The target is serine/threonine-protein kinase meng-po-like 4 from Pleocyemata, possibly a single domain of it.

Target sequence: MKPFETYDSYAFAQEFAPISDLSKFVRVGGVGEARAKRAAEQVTQALEFMHKEDLVHRDVCIDNIFVFNREVTRFKLGDFGSTQRVGAFVKNQNVQSPWAPPEVSLTVYNEGYHVHTAQDAWQLGILIYVCLTGSYPWSSADITDQHYNSWVAWLKRKTAKLPPHFKCFTPRLLRLLRRLLQPKPDKRSGVREVYKYLSDPWLIKGAEDFGISSDSSSSESLSQESLVTRIEKKLAKLLHP

Starting minibinder sequence: MVSEEKMREAVEDMLASYYEDDYDEYVIALVQILKKRMSRESIEEILREYFEEIGQPDRAERILKKIR

In silico complex, binder last:
């Protein structure tokens, strides 16, 4: 594909050739909240367009997000080699990926599944996680993976404790991830859900390593605040940011 | 000034973001604070919808029973 020029051609010419894919910029700690939001927004726009045309990308991951500027703020979704129409039957190959949704991860080799846009929504949730943390939340979305199982247990409220690898996220981001990383495709939100959260904080300030609770040990040493006072402060902050 | 939608979102965020073993006590305290700002019916609706969404409708009823 040849680039084309516009009336402001020098700026657009610099954007025609990608610098690299996003995997080359993601390190321990991710790319930072602002860049993660820009990537999520721009990938969501591409996926929304595809889904309106009954197309499913099927391979949304940091290797397939291309970066077009040095600031790492301009992205395009690429590599359409896995793209299929909604409802198409595809045979599962024996390659597992950490961004595969559970309905794909559970499909036996040489059997198949019917393609659905919910696959892209799941992978978008994984993309957001990786952009913010630099790591995948699990190796595989199946019952043998302890990190995945802890997420599912929390979603179903079999435990009140949020998995530690999610403790760096604000309540708003957790709500988005609950909607995208829903194990049941029928209950999973579409990719447009991301738009509702772009103006909210995603990462808790100063909690990059672990949980939101400031863990229970911190409450035993210095916090003398009553539960009521803590609730009132947090509610006020949420209502008047 | 504060819309009902913004209040509901704040309450849902608070319900989802507490991770200690005394969760039910936390929710009870939250409800007592919310009664100063919202009708009981609105609070009950939010709690029931939230716990239904997470697959724990019985928990909402147990918590609401203790508030009476």

All structures and effects on binding here are a model's predictions, not measurements.

The first variant changed the binder's Asp13 to Thr and Ala16 to Glu in helix 1, and Ser17 to Gly in the following loop. The starting design had no reliable pose from which to read contacts. Predicted affinity rose, and this variant became the parent. Thr13 packed against the target's Pro171, Arg172 and Leu238, and Gly17 hydrogen-bonded to Lys234 through its backbone. Glu16 lay against target Trp154, Leu174, Arg175 and Arg178, with a salt bridge to Arg178 and a backbone hydrogen bond to Arg157. An acid plausibly suited this arginine-rich patch, though the mutations were not tested separately.

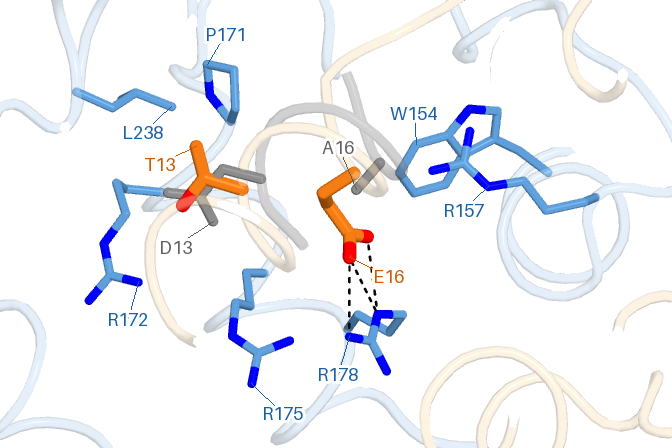
Ala16 to Glu and Asp13 to Thr near target Pro171, Arg175 and Arg178, with old side chains gray, new ones orange and target residues blue. These views use one predicted model apiece and draw its polar contacts as dashes; the text counts only contacts that most of the models share.

Next, that Glu16 went to Asp, along with Leu30 to Phe and Arg37 to Tyr in helix 2. Leu30 had touched the target's Ile231, and Arg37 had grazed Leu239. Predicted binding was reduced, so the parent stayed. Phe30 added contact with target Leu235, which Tyr37 brushed. Asp16 kept the salt bridge but lost its other contacts, suggesting that glutamate's extra methylene mattered as well as its charge.

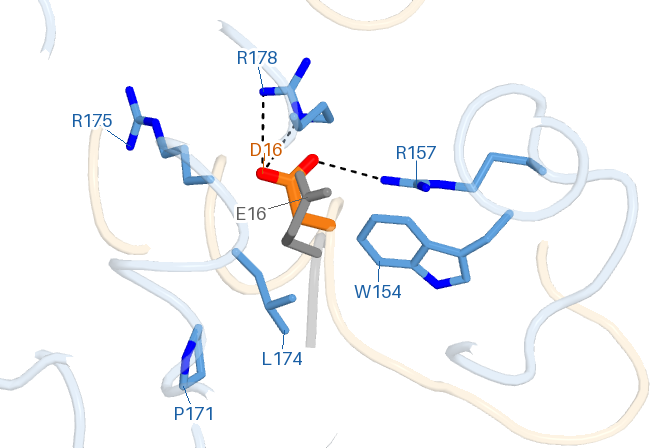
Glu16 to Asp beside target Trp154, Leu174, Arg175 and Arg178.

Lys6 to Arg, Glu9 to Asp and Leu47 to Ile followed. Lys6 had packed and hydrogen-bonded against the target's Leu239, Glu9 had skimmed Arg172, and Leu47 had no lasting partner. The set was predicted to strengthen binding and was carried forward. Asp9 formed a salt bridge with target Arg172, while Arg6 made only light contacts and Ile47 none. Target Arg178 traded a salt bridge with binder Glu53 for a hydrogen bond with Tyr50. The new charge pair may have helped, although it faded in later parents.

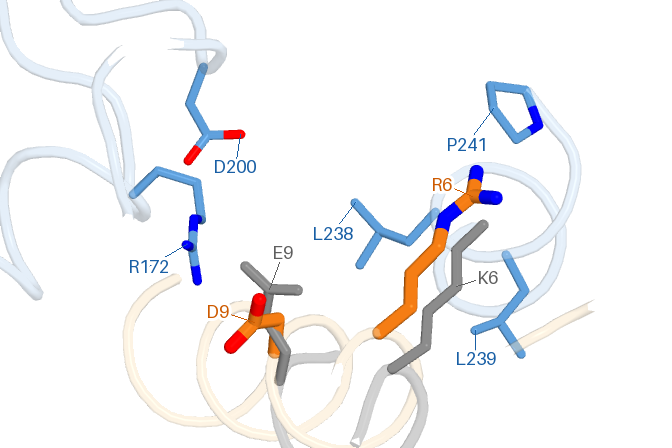
Lys6 to Arg and Glu9 to Asp near target Arg172, Leu238 and Leu239.

Another variant combined Glu12 to Tyr, Ala29 to Asp and Arg59 to Lys. Glu12 had formed salt bridges with the target's Arg175 and Arg179, Ala29 had rested on Leu227, and Arg59 had hydrogen-bonded to the Arg157 backbone. Predicted affinity fell sharply, and the variant was dropped. No reliable pose remained. Removing an acid from the arginines and placing one against a leucine could both have been costly.

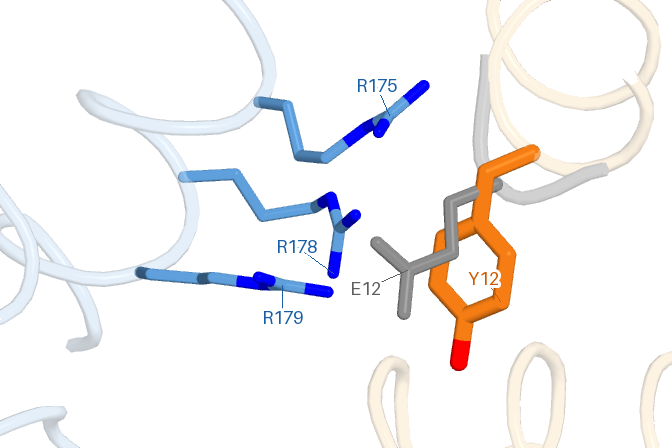
Glu12 to Tyr beside target Arg175, Arg178 and Arg179.

Then came Glu20 to Gly, Ile33 to Val and Lys65 to Glu. Glu20, in the loop, had just reached the target's Ala160, Ile33 had packed on Val228, Ile231 and Glu232, and Lys65 had no steady contact. Predicted binding was improved, giving a new parent. Val33 kept the Ile231 and Glu232 contacts, and Glu65 stayed clear of the target. Binder Gly17 and Tyr19 now made backbone-to-backbone hydrogen bonds with target Ile212. Glycine's flexibility at position 20 may have let the two loops pair.

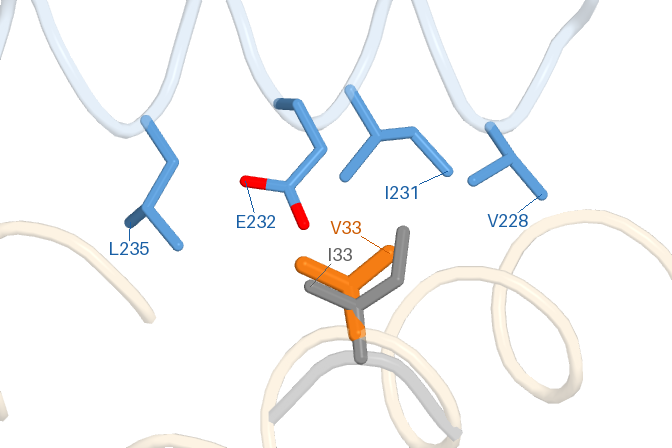
Ile33 to Val among target Val228, Ile231, Glu232 and Leu235.

Tyr19 to Leu was paired with Leu30 to Tyr. Besides its backbone bond, Tyr19 had nestled among the target's Trp154, Leu162, Leu174 and Gly211, while Leu30 had touched Ile231. The pair was predicted to weaken binding greatly and was discarded. The model found no dependable placement. Leucine perhaps could not fill the aromatic ring's space, or Tyr30 may have crowded the target helix.

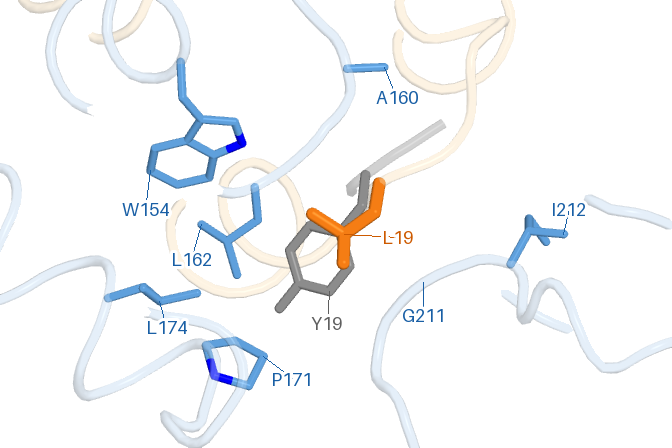
Tyr19 to Leu amid target Trp154, Leu162, Leu174 and Gly211.

Gly17 to Ala and Leu34 to Tyr altered one residue bonded to the target's Ile212 backbone and another that grazed Leu235. Predicted affinity dropped steeply, and the parent was kept. Ala17 retained the bond and touched target Pro171, and Tyr34 packed on Leu235. However, binder Ala10, Met14 and Glu16 each lost contact with a target leucine, so the added bulk may have displaced helix 1.

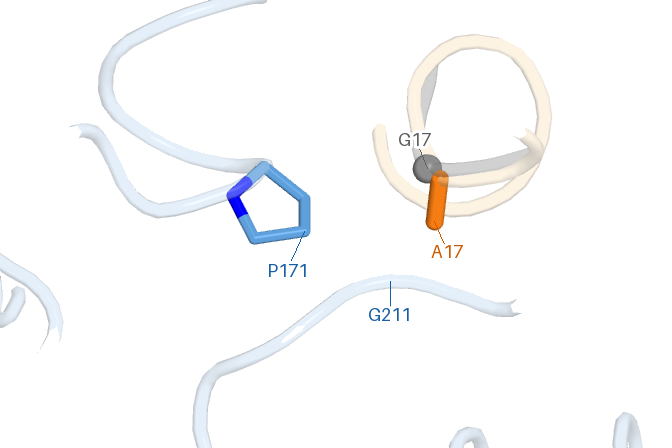
Gly17 to Ala near target Pro171 and Gly211.

The next mutations were Glu12 to Lys and Arg59 to Gln. Glu12 had been salt-bridged to the target's Arg175, and Arg59 now only brushed Lys156 and Arg157. Predicted binding was much reduced, and neither was retained. Lys12 still lay against target Arg175 without the salt bridge, Gln59 skimmed Arg157, and binder Tyr50 lost its hold on Arg178. Repulsion between lysine and the target's arginines was a likely contributor.

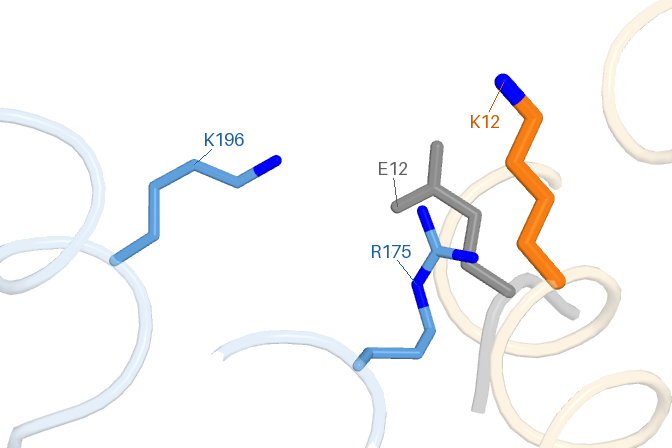
Glu12 to Lys with target Arg175 and Lys196.

Glu12 to Ile and Glu16 to Ala replaced the acids paired with the target's Arg175 and Arg178. Predicted affinity fell a long way, leaving the parent in place. The binder shifted, with Ile12 now on target Pro164 and Ala16 just reaching Cys168, while Thr13 left Pro171 and Arg172. The two acids had probably helped hold helix 1 in register.

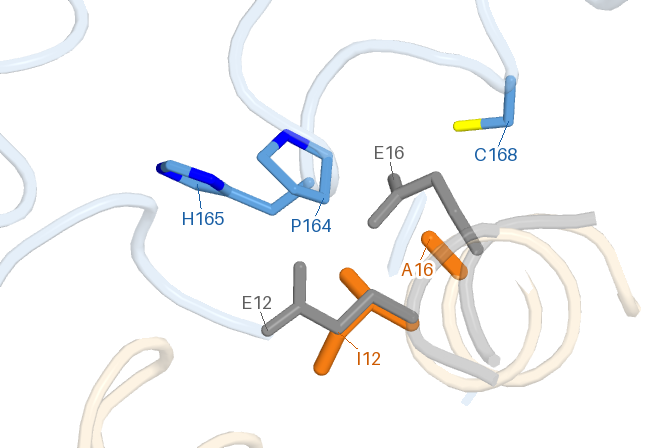
Glu16 to Ala and Glu12 to Ile near target Pro164, His165 and Cys168, with the parent overlaid on the variant's pose.

A further variant carried Asp22 to Asn and Ala29 to Gln. Asp22 had no stable partner, and Ala29 had sat against the target's Leu227. These mutations were predicted to strengthen binding and entered the parent. Asn22 still made no steady contact, but Gln29 reached both Leu227 and Val228 of the target. Binder Val2 regained contact with Leu239, while Leu30 left Ile231. A longer, uncharged side chain at position 29 plausibly covered more nonpolar surface.

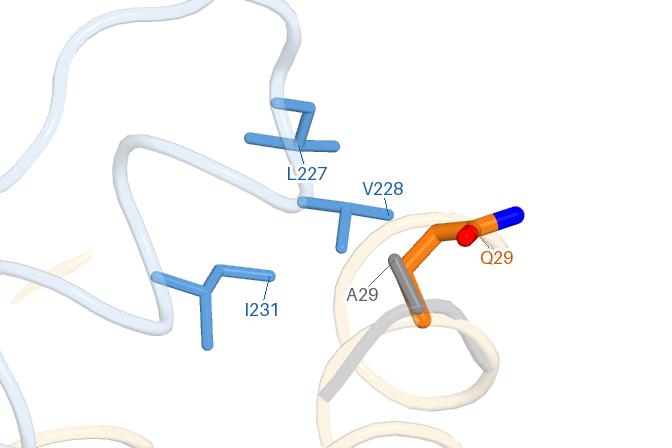
Ala29 to Gln beside target Leu227, Val228 and Ile231.

Gly17 to Leu, Arg37 to Phe and Ile54 to Gln were tried together. Gly17 had bonded to the target's Ile212, Arg37 had by now settled on Leu235 and Leu239, and Ile54 had packed on Lys156. Predicted binding was severely reduced, and the variant was set aside. It had no reliable pose. As with alanine, position 17 may have tolerated a side chain poorly, though other mutations accompanied both tests.

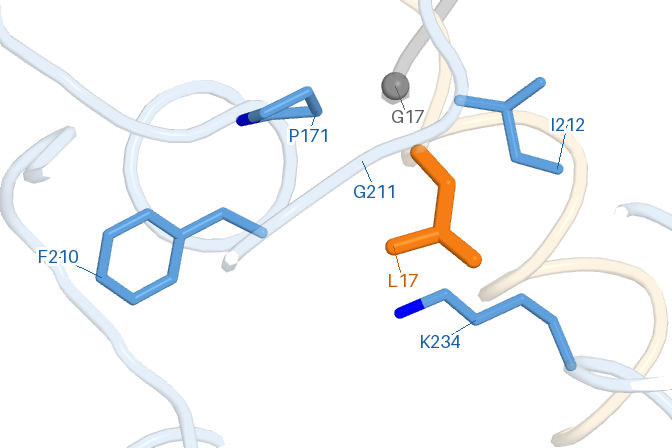
Gly17 to Leu near target Pro171, Gly211, Ile212 and Lys234.

In helix 1, Arg6 to Glu, Thr13 to Ser and Glu16 to Ala came next. Arg6 had engaged the target's Leu239 backbone and Pro241, Thr13 had touched Pro171, Arg172 and Leu238, and Glu16 had paired with Arg178. A large fall in predicted affinity ruled the variant out. The binder could not be placed with confidence, probably because a hydrogen bond donor, a packing methyl group and a charge pair all vanished together.

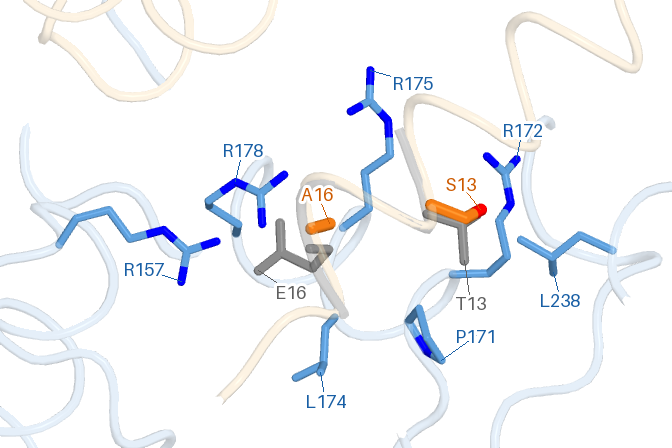
Glu16 to Ala and Thr13 to Ser near target Pro171, Arg178 and Leu238.

Val33 to Gly and Leu34 to Phe were joined by Gln56 to Ser. Val33 had packed on the target's Ile231 and Glu232, Leu34 had met Leu235, and Gln56 had hydrogen-bonded to the Lys156 backbone. The combination was predicted to weaken binding markedly and was not kept. No trustworthy pose emerged. Glycine removes packing and tends to destabilize helices, while phenylalanine may have been too bulky.

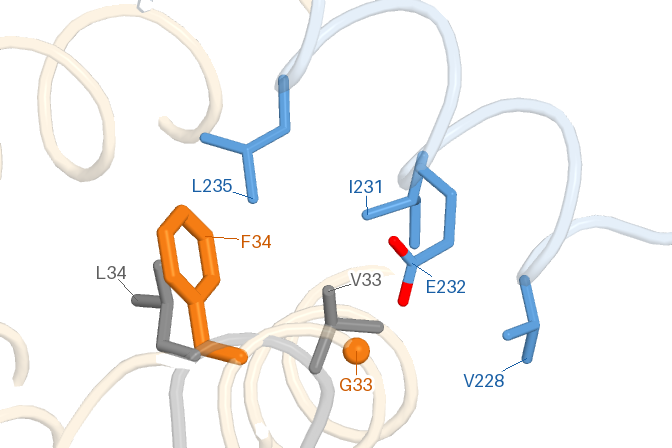
Val33 to Gly and Leu34 to Phe facing target Ile231, Glu232 and Leu235.

Glu16 to Val and Val33 to Thr revisited the residues facing the target's Arg178 and Ile231, respectively. Predicted affinity fell substantially, so the parent stood. Both new residues kept their packing partners, but Val16 lost the salt bridge and its backbone bond to target Arg157. Binder Tyr19 also separated from Leu174 and Ile212. Packing alone apparently could not replace glutamate, although Thr33 also put a hydroxyl near nonpolar surface.

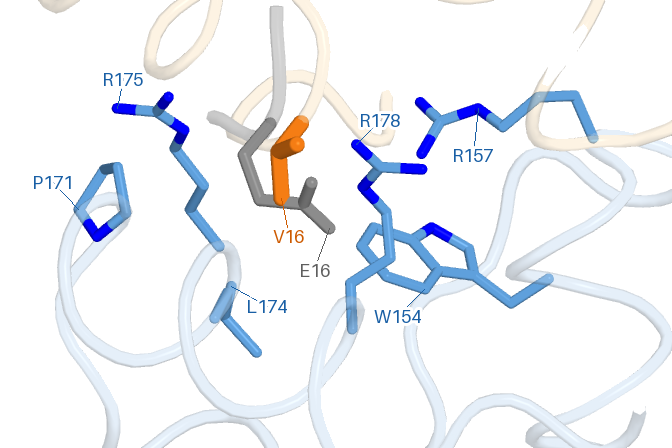
Glu16 to Val beside target Arg157, Leu174, Arg175 and Arg178.

Asp9 to Glu was combined with Tyr50 to Leu and Glu53 to Leu in helix 3. Asp9 now only grazed the target's Arg172, Tyr50 had hydrogen-bonded to Arg157 and Arg178, and Glu53 had formed salt bridges with Arg175 and Arg179. Predicted binding was greatly reduced, and the mutations were rejected. The pose became uncertain, plausibly because leucines offered the arginines neither charge nor side-chain hydrogen bonds.

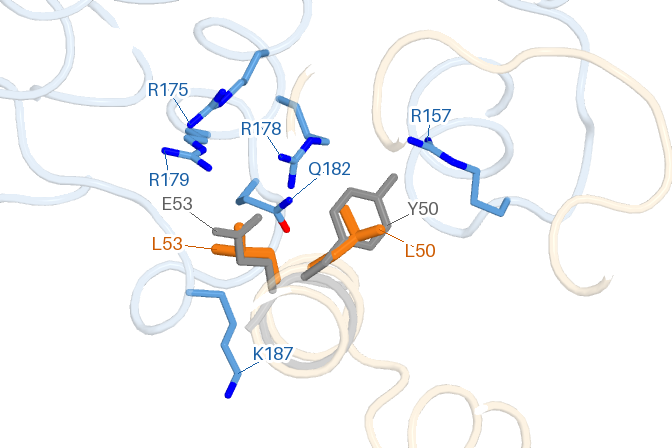
Glu53 to Leu and Tyr50 to Leu near target Arg157, Arg175, Arg178 and Arg179.

The best design was the parent formed by Asp22 to Asn and Ala29 to Gln. It also carried Arg6, Asp9, Thr13, Glu16, Gly17, Gly20, Val33, Ile47 and Glu65. Its interface was confidently modelled, and its predicted binding was far better than that of the start.

Final sequence: MVSEERMRDAVETMLEGYYGDNYDEYVIQLVQVLKKRMSRESIEEIIREYFEEIGQPDRAERILEKIR

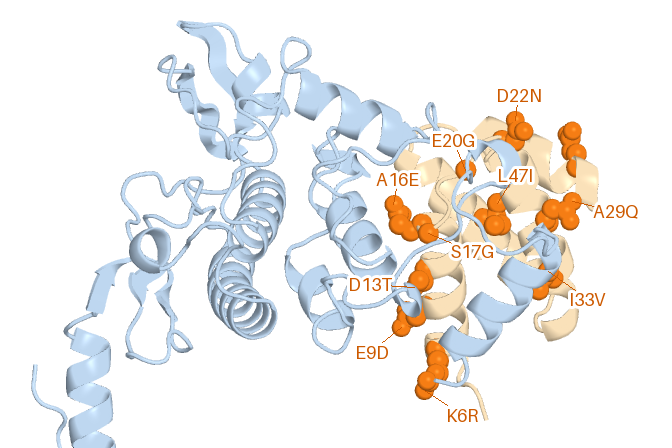
The final complex, with the target pale blue, the binder pale orange and side chains that differ from the start as orange spheres.

Although no mutation was tested alone, the predictions favored a consistent pattern. The target's Arg175, Arg178 and Arg179 were best met by binder glutamates at 12, 16 and 53 and a hydrogen-bonding tyrosine at 50. The binder loop favored an aromatic Tyr19 against target Trp154, Leu162 and Leu174, with glycines at 17 and 20 around the backbone pairing with Ile212. The target's nonpolar stretch from Leu227 to Leu239 suited moderate packing from binder Ala10, Thr13, Met14, Val33 and Leu34, flanked by Tyr26, Gln29 and Arg37. The predictions argued against shortening Glu16, neutralizing or reversing the interface acids, giving position 17 a side chain, stripping the one at 33, or introducing aromatics at 30, 34 and 37.